The target is the Peptidase A2 domain-containing protein from Rhizophagus clarus.

Target sequence: MAQNYQQIISCENSENIMPYIWIWLRDCEGTMHRIKALVDSGCTNTTIGENFVKGLGLRTEKITNPHTVQTGNGPLEITHEIKMLTWFGTHKVDEELIRFEVGLVLTILIGMDIQHGNNWNKESDNGLIRTKYNSEIPLIGSEIYESAYAQYVFK

Starting binder sequence: DRRAFGKPFRFERDGDEYYLFRLVLRDDRDNPEISILIPPDPGLTPEEAERRAERYFERFVERFFER

Here is the predicted structure of the unmutated complex.
Amino acid sequence: MAQNYQQIISCENSENIMPYIWIWLRDCEGTMHRIKALVDSGCTNTTIGENFVKGLGLRTEKITNPHTVQTGNGPLEITHEIKMLTWFGTHKVDEELIRFEVGLVLTILIGMDIQHGNNWNKESDNGLIRTKYNSEIPLIGSEIYESAYAQYVFK
Amino acid sequence: DRRAFGKPFRFERDGDEYYLFRLVLRDDRDNPEISILIPPDPGLTPEEAERRAERYFERFVERFFER
Repeated sequence: MAQNYQQIISCENSENIMPYIWIWLRDCEGTMHRIKALVDSGCTNTTIGENFVKGLGLRTEKITNPHTVQTGNGPLEITHEIKMLTWFGTHKVDEELIRFEVGLVLTILIGMDIQHGNNWNKESDNGLIRTKYNSEIPLIGSEIYESAYAQYVFK
Repeated sequence: DRRAFGKPFRFERDGDEYYLFRLVLRDDRDNPEISILIPPDPGLTPEEAERRAERYFERFVERFFER
């Protein structure tokens, strides 16, 4: 029983690592919101949950050419989008006008449209995502995130 | 209760004091997290900053769970 303890812990850790990052959004009142977002390689178009749109009081636009995506709960028609100034990570990072499709997700999913468009490379051993021009986005819970957060937020 | 407040952070930048308040929503599928940055304001106390954050979170939660 005791001799398998280390192996059990290792398996649990490897299965519980999710590539979450912080993103910042600015609403129409100028308020900065920080939201936990999942970097999702299975998501083609970056998506914001309908309930987050409501909670933030955000205004959406109809998509000229609606389309259907396949989800774990079957097909979903995507009819609305929003474009928002978005910042990734905890540094003075590149602000970018990001297009979010409105979906039935609970959170924000960073899709391959962003990841490929910015050459995001997950460096799991370093606890970060490296972007084009060698910029770094720390993963939530990584040692690099904790160090960068303390340095940036408190100084 | 569908809410759990995360540990708030207080920090200083360029001589100004900022407050970062965190809200974690408890949902069956995930625990979404949102934070609000309360910017510096002359005379702003920690209590007033917390009250502003609480009003923001109450509004957010009401809208978030609206059908």

All structures and binding effects here are model predictions, and experiments might show something different.

## Variant 1

What do R29G, I36V and R63G do to the starting binder?

Predicted affinity stays about level, so the start remains the running best. The binder's loop residue Arg29 only grazes target Leu106, leaving little to lose. Shortening strand residue Ile36 loosens its contact with target Thr31, and glycine at helix position 63 gives up most of arginine's packing against target Lys54 and Gly55. The binder shifts, apparently tolerating these losses.

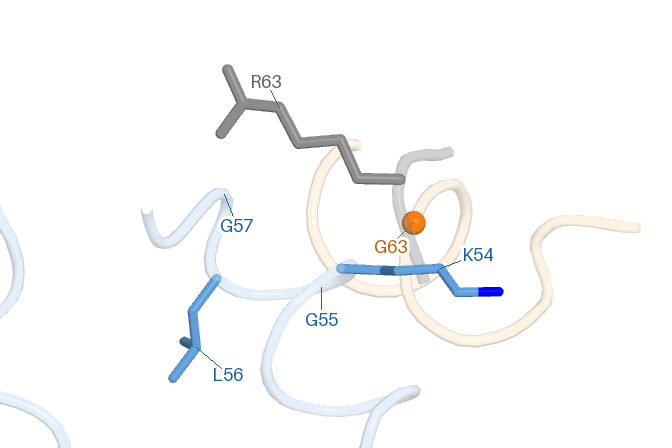
R63G is shown beside target Lys54, Gly55, Leu56 and Gly57, with the old side chain gray, the new residue orange and the target's residues blue. Each close-up shows one of several predicted models, with close polar atoms joined by dashes; the text counts only contacts that most of the models share.

## Variant 2

How does the binder fare with D30F, E33V and R59K?

Computed binding goes down. On the binder's fourth strand, Phe30 settles against target Leu106, while Val33 still meets target Trp22 but loses the backbone hydrogen bond to target Lys36 as the pose shifts. Helix position 59 has no lasting contact before or after. Weaker strand pairing may contribute, though no mutation is tested alone.

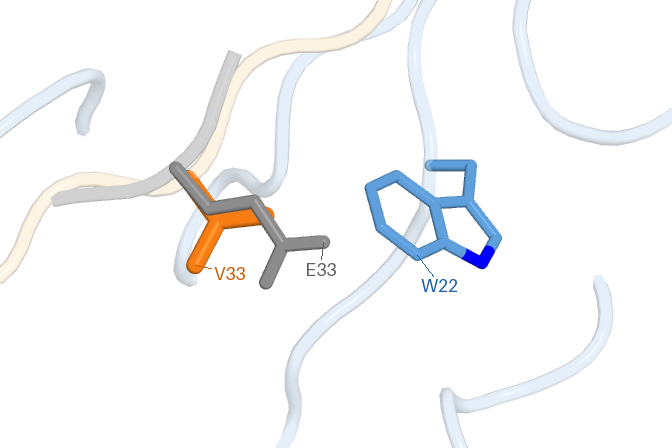
E33V is shown near target Trp22, with the old binder laid onto the new pose.

## Variant 3

What follows from S35G, R59V and F64W?

Predicted affinity falls sharply, and the binder cannot be placed reliably. In the running best, strand residue Ser35 pairs backbone to backbone with target Arg34, and helix residue Phe64 rests against target Asn51 and Phe52. Flexible glycine may loosen the strand, tryptophan may be too bulky, and valine at 59 is a poor helix former.

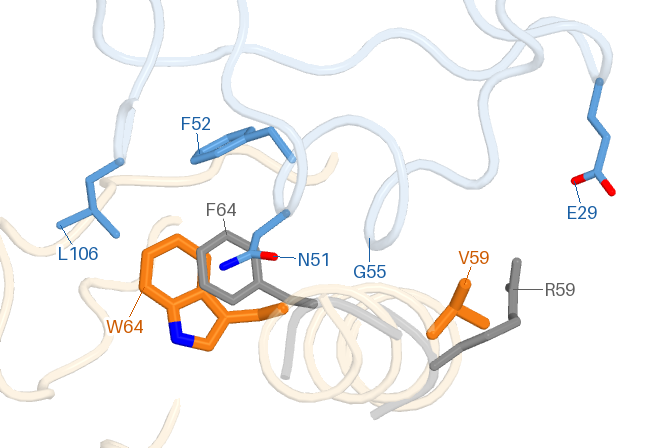
F64W and R59V are overlaid on the earlier pose, near target Glu29, Asn51 and Phe52.

## Variant 4

What happens with F11S and R59Y?

The pair is expected to reduce affinity greatly, and no dependable pose emerges. Phe11, on the binder's second strand, lies against target Val153 and Phe154, a hydrophobic patch that a small, polar serine would probably cover poorly. Binder Arg59 has no steady contact to lose, although tyrosine there could also matter.

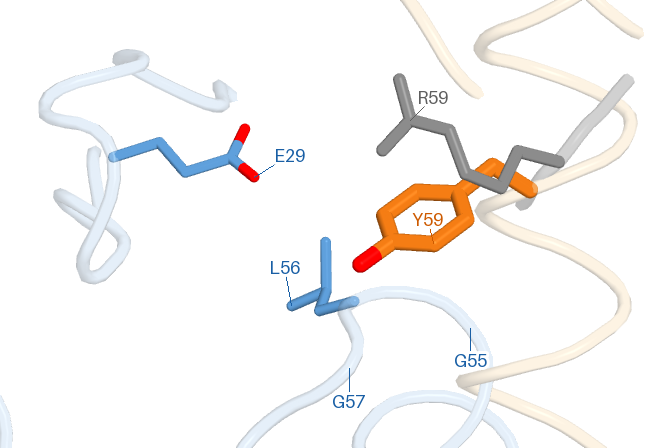
R59Y is overlaid on the earlier pose, beside target Glu29, Gly55, Leu56 and Gly57.

## Variant 5

Where do E12R, R59D and R63M take the design?

Computed binding goes far down, leaving the pose uncertain. Binder strand residue Glu12 only brushes the target's C-terminus, and Arg63 was removed without evident cost in variant 1, so the old contacts explain little. The charge reversals are plausible causes, particularly Asp59, which would sit near the target's acidic Glu29.

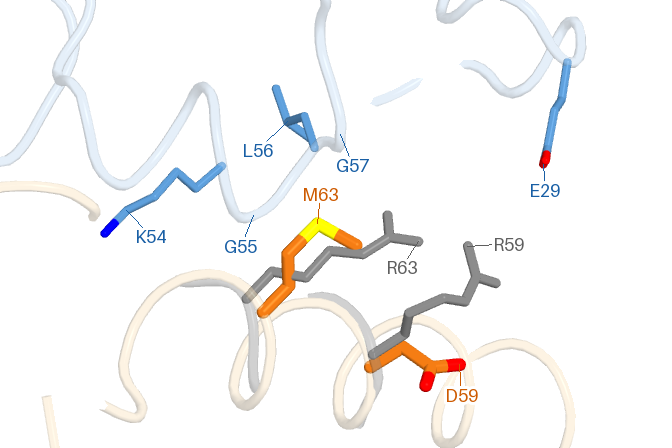
R63M and R59D are placed on the earlier pose, near target Glu29, Lys54 and Gly55.

## Variant 6

What is the effect of F9V, F11W and F64T?

Predicted affinity falls steeply, with no trustworthy model of the complex. The binder's second-strand Phe9 contacts target Tyr149 and Phe154, Phe11 contacts target Val153 and Phe154, and Phe64 meets target Asn51 and Phe52. Valine and threonine offer less hydrophobic surface, while tryptophan needs more room, so any of these sites could be responsible.

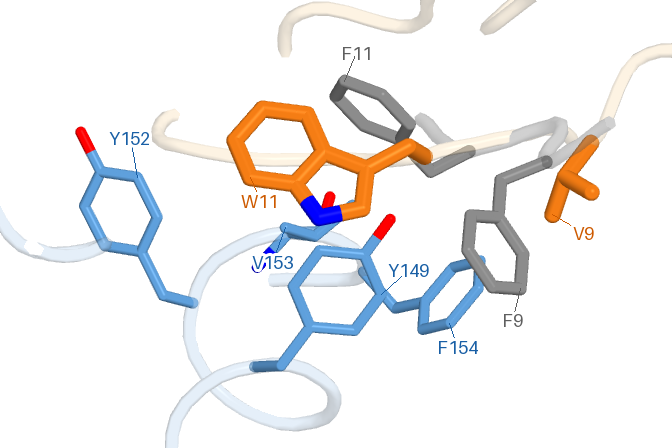
F11W and F9V are set on the earlier pose, among target Tyr149, Tyr152, Val153 and Phe154.

## Variant 7

How do F11I and S35F change binding?

They are expected to reduce affinity severely, and the binder's placement becomes unclear. Isoleucine keeps binder position 11 hydrophobic but removes the flat ring beside target Val153 and Phe154. At binder position 35, a bulky ring replaces the small serine that hydrogen-bonds to target Arg34, and it may crowd the paired strands.

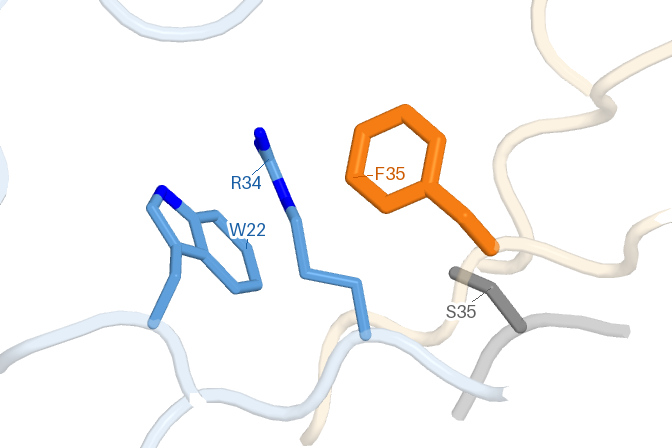
S35F is shown with target Trp22 and Arg34.

## Variant 8

What comes of P32L, Y56N and E66Q?

Predicted affinity rises greatly, and all three mutations enter the new running best. In the binder's helix, Tyr56 touched and hydrogen-bonded to target His33. The shorter Asn56, whose amide can both donate and accept, bonds to target Asp27 and His33 and rests against target Thr31. Strand residue Leu32 keeps proline's contact with target Phe52 but not Leu106, and loop residue Gln66 retains the backbone hydrogen bond to target Lys54.

The pose shifts too. Binder Arg59 gains a salt bridge to target Glu29, and binder Ile36 and Phe60 meet target His33. Backbone bonds to target Lys36 disappear, as does Ile36's contact with target Thr31. A better-seated helix may outweigh those losses, but the credit belongs to the combination.

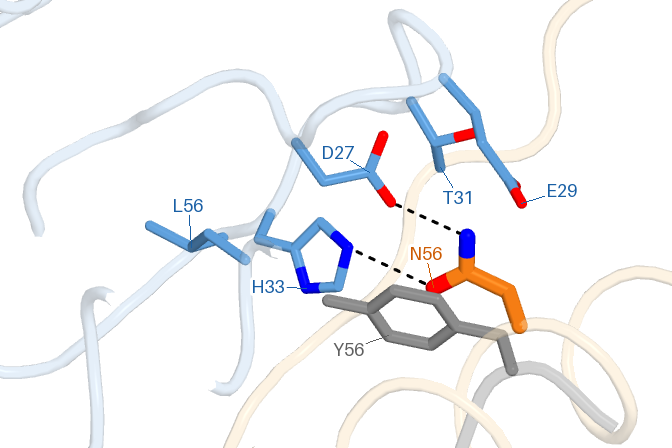
Y56N is shown among target Asp27, Glu29, Thr31 and His33.

## Variant 9

How does this running best respond to F9A and S35R?

Computed binding goes down sharply, and no reliable pose is found. Binder Phe9 no longer has a steady target contact, which points toward position 35. There, a long, positive arginine would replace serine beside the target's positive Arg34, inviting crowding and repulsion. Alanine at 9 could also weaken the binder's own fold.

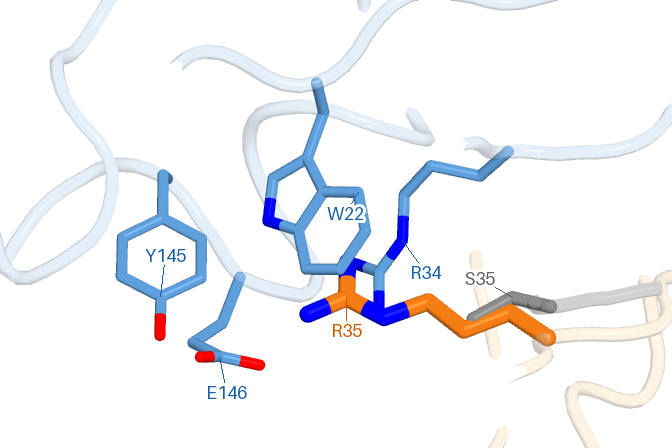
S35R is overlaid on the earlier pose, near target Trp22, Arg34, Tyr145 and Glu146.

## Variant 10

What do D27Q and D30F bring?

They are expected to enhance affinity, and both carry forward into the running best. On the binder's fourth strand, Asp30 had no lasting contact, whereas Phe30 lies against target Asn51 and Leu106. Binder Phe64 adds a backbone hydrogen bond to target Asn51 and contact with target Gly55, and Ile36 regains target Thr31.

Binder position 27 has no steady contact either way, so the new ring is the likelier contributor. D30F also appeared in the unsuccessful variant 2, suggesting that the accompanying mutations or the pose matter.

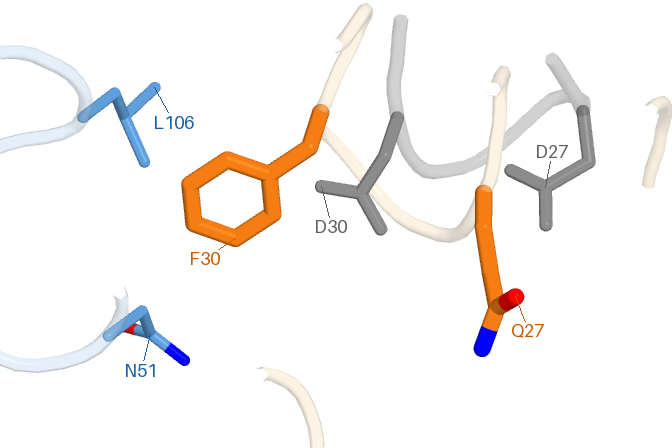
D30F and D27Q are shown with target Asn51 and Leu106, with the old binder laid onto the new pose.

## Variant 11

What results from R13Q and F64D?

Predicted affinity falls a long way, and the complex cannot be modelled with confidence. Binder strand residue Arg13 has no stable target partner, but Phe64 covers target Asn51, Phe52 and Gly55. Aspartate would put a charge that prefers water against this largely nonpolar patch, making it the more likely cause.

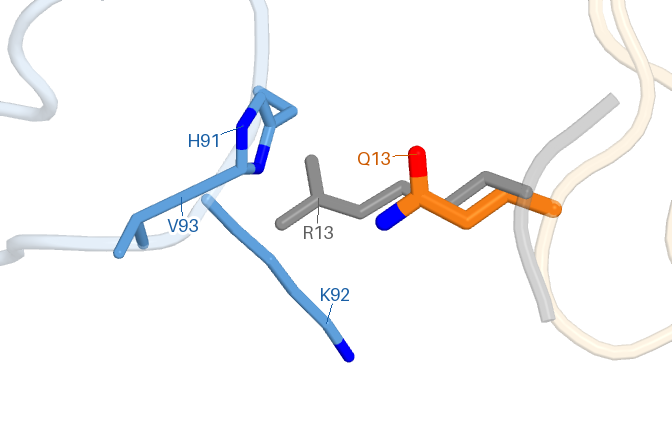
R13Q is placed on the earlier pose, near target His91, Lys92 and Val93.

## Variant 12

How do E33R and R59Q play out?

Computed binding goes down heavily, without a credible pose. In the running best, binder Glu33 forms a salt bridge with target Lys36, and binder Arg59 with target Glu29. Arg33 would face a like charge, and neutral Gln59 cannot form an ion pair. Lost charge complementarity probably matters, though each site's share is unknown.

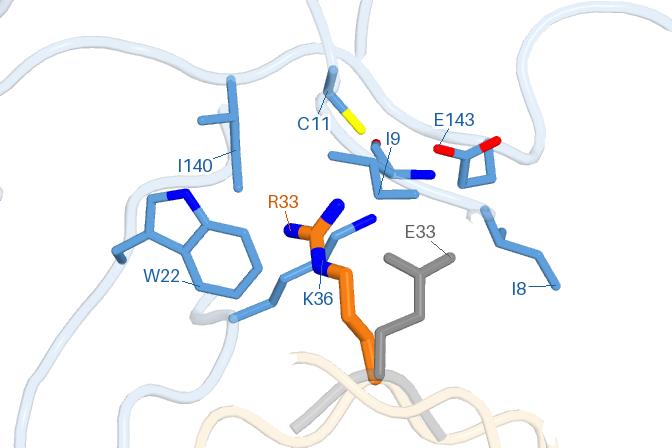
E33R is set on the earlier pose, with target residues including Trp22, Lys36 and Glu143.

## Variant 13

What if the binder carries A4D and F60N?

This is expected to reduce affinity greatly, and the pose becomes unreliable. Ala4, on the binder's first strand, makes no regular target contact. Helix residue Phe60 nestles against target His33, Gly55 and Leu56, a surface that the smaller, polar asparagine probably cannot fill.

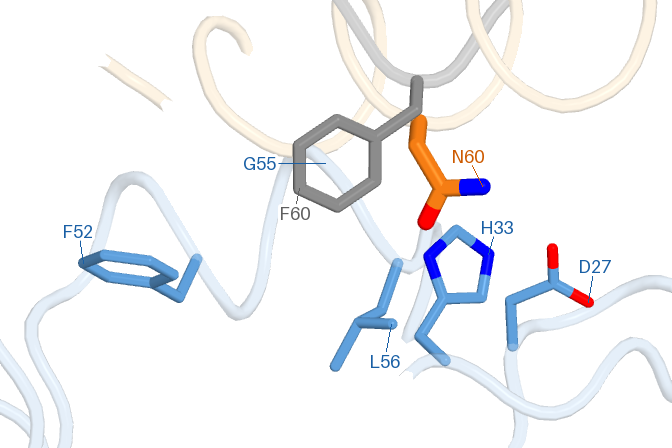
F60N is overlaid on the earlier pose, near target His33, Phe52, Gly55 and Leu56.

## Variant 14

What happens to binding with V24A and F64M?

Computed binding is essentially unchanged, and neither mutation is kept. Binder Met64 preserves the backbone bond to target Asn51 and the packing against target Asn51 and Phe52, though not Gly55. A flexible hydrophobic chain thus seems able to stand in for the ring. Strand residue Ala24 newly meets target Tyr5 and Ile8, and Phe30 reaches target Phe52, perhaps offsetting contacts lost at target Thr31 and Lys54.

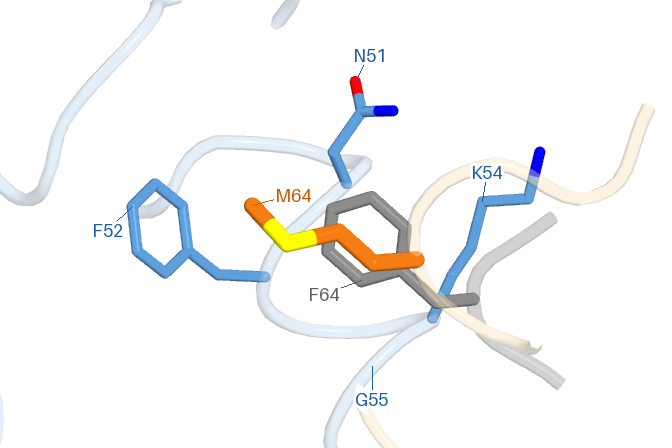
F64M is shown beside target Asn51, Phe52, Lys54 and Gly55.

## Variant 15

Where do R13I, R22Q and I36P lead?

Predicted affinity falls sharply. The binder's new strand residues Ile13 and Gln22 only skim the target, while Pro36 keeps isoleucine's contact with target His33 but loses Thr31. Proline constrains the backbone and may distort the strand between binder Ser35 and Leu37, which both pair with the target. The shifted pose gains some contacts but separates binder Leu20, Phe30 and Leu32 from target Trp24, Asn51 and Phe52, respectively.

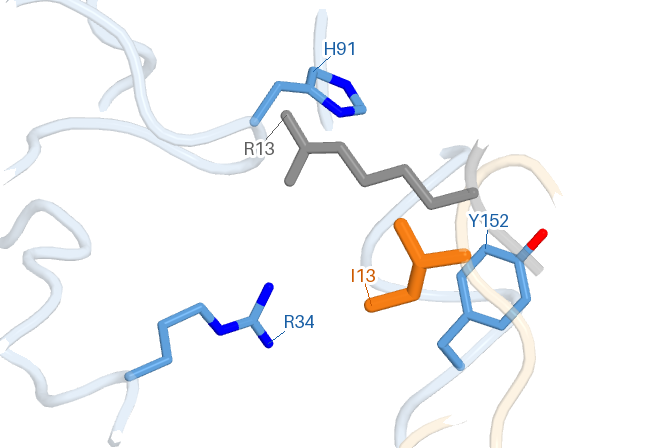
R13I is shown near target Arg34, His91 and Tyr152, with the old binder laid onto the new pose.

## Variant 16

What do F60S and R63V do in the helix?

Computed binding goes down steeply, and no convincing pose remains. Serine removes the binder ring that covers target His33, Gly55 and Leu56, echoing variant 13. Binder Arg63 seemed dispensable in variant 1, but it now forms a salt bridge with target Glu29 and hydrogen-bonds to the backbone of target Lys54 and Gly55. Valine's side chain can do neither, so both mutations may contribute.

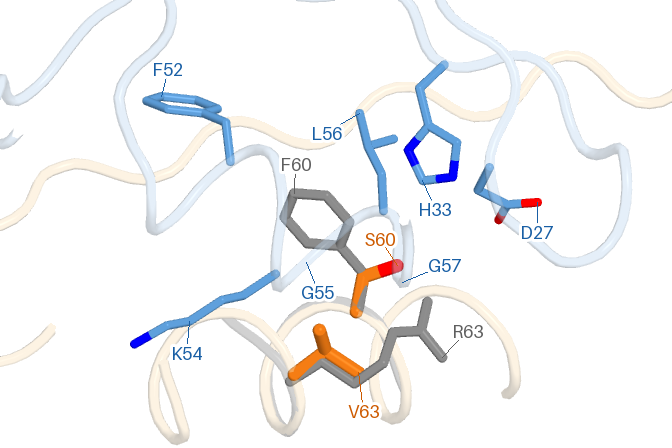
R63V and F60S are placed on the earlier pose, near target His33, Lys54, Gly55 and Leu56.

## Variant 17

How does the design fare with R2E, F30D and S35T?

Predicted affinity falls. Binder Thr35 keeps serine's interactions with target Arg34, and first-strand position 2 still has no steady contact. Asp30, however, merely grazes target Leu106 and loses Asn51. The pose shifts and the other contacts gained in variant 10 vanish, supporting the inference that Phe30 helps in this arrangement.

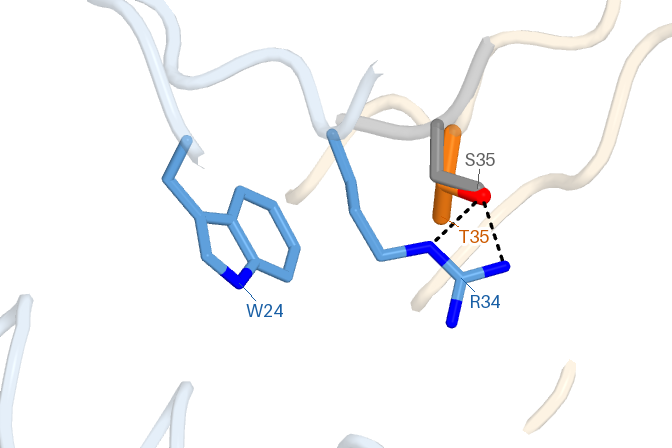
S35T is shown with target Trp24 and Arg34.

## What the predictions favor

The overall best is variant 10, which carries D27Q, D30F, P32L, Y56N and E66Q. Its modelled interface is confident, and its predicted affinity is far above that of the start.

Final binder sequence: DRRAFGKPFRFERDGDEYYLFRLVLRQDRFNLEISILIPPDPGLTPEEAERRAERNFERFVERFFQR

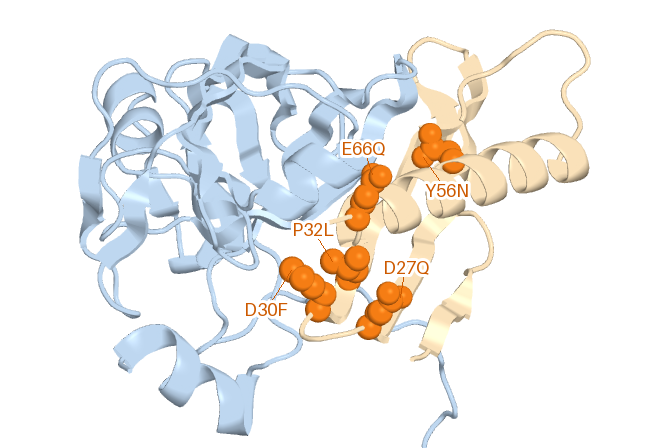
The whole final complex is shown with the target pale blue, the binder pale orange and the side chains that differ from the start as orange spheres.

The predictions favor a binder strand whose positions 35 and 37 pair with the backbone of target Arg34 and Met32. Position 35 suits a small hydroxyl side chain such as serine, with threonine keeping the same contacts, and position 33 suits an acid facing target Lys36. Hydrophobic binder residues surround this pairing: Leu20 at target Trp24, Phe30 at target Asn51 and Leu106, Leu32 at target Phe52, and Ile36 at target Thr31 and His33.

On the binder's helix, they favor a compact amide at 56 for target Asp27, Glu29 and His33, and arginines at 59 and 63 for target Glu29. Position 60 suits phenylalanine against target His33, Gly55 and Leu56, and position 64 suits phenylalanine or methionine against target Asn51 and Phe52. Just beyond, Gln66 holds target Lys54 through a backbone hydrogen bond.

Because mutations always came in groups, what to avoid at each binder position is an inference. The predictions disfavor glycine or bulky residues at 35, proline at 36, small polar residues at 60 or 64, a return to aspartate at 30, and removal of the charge pairs at 33 and 59.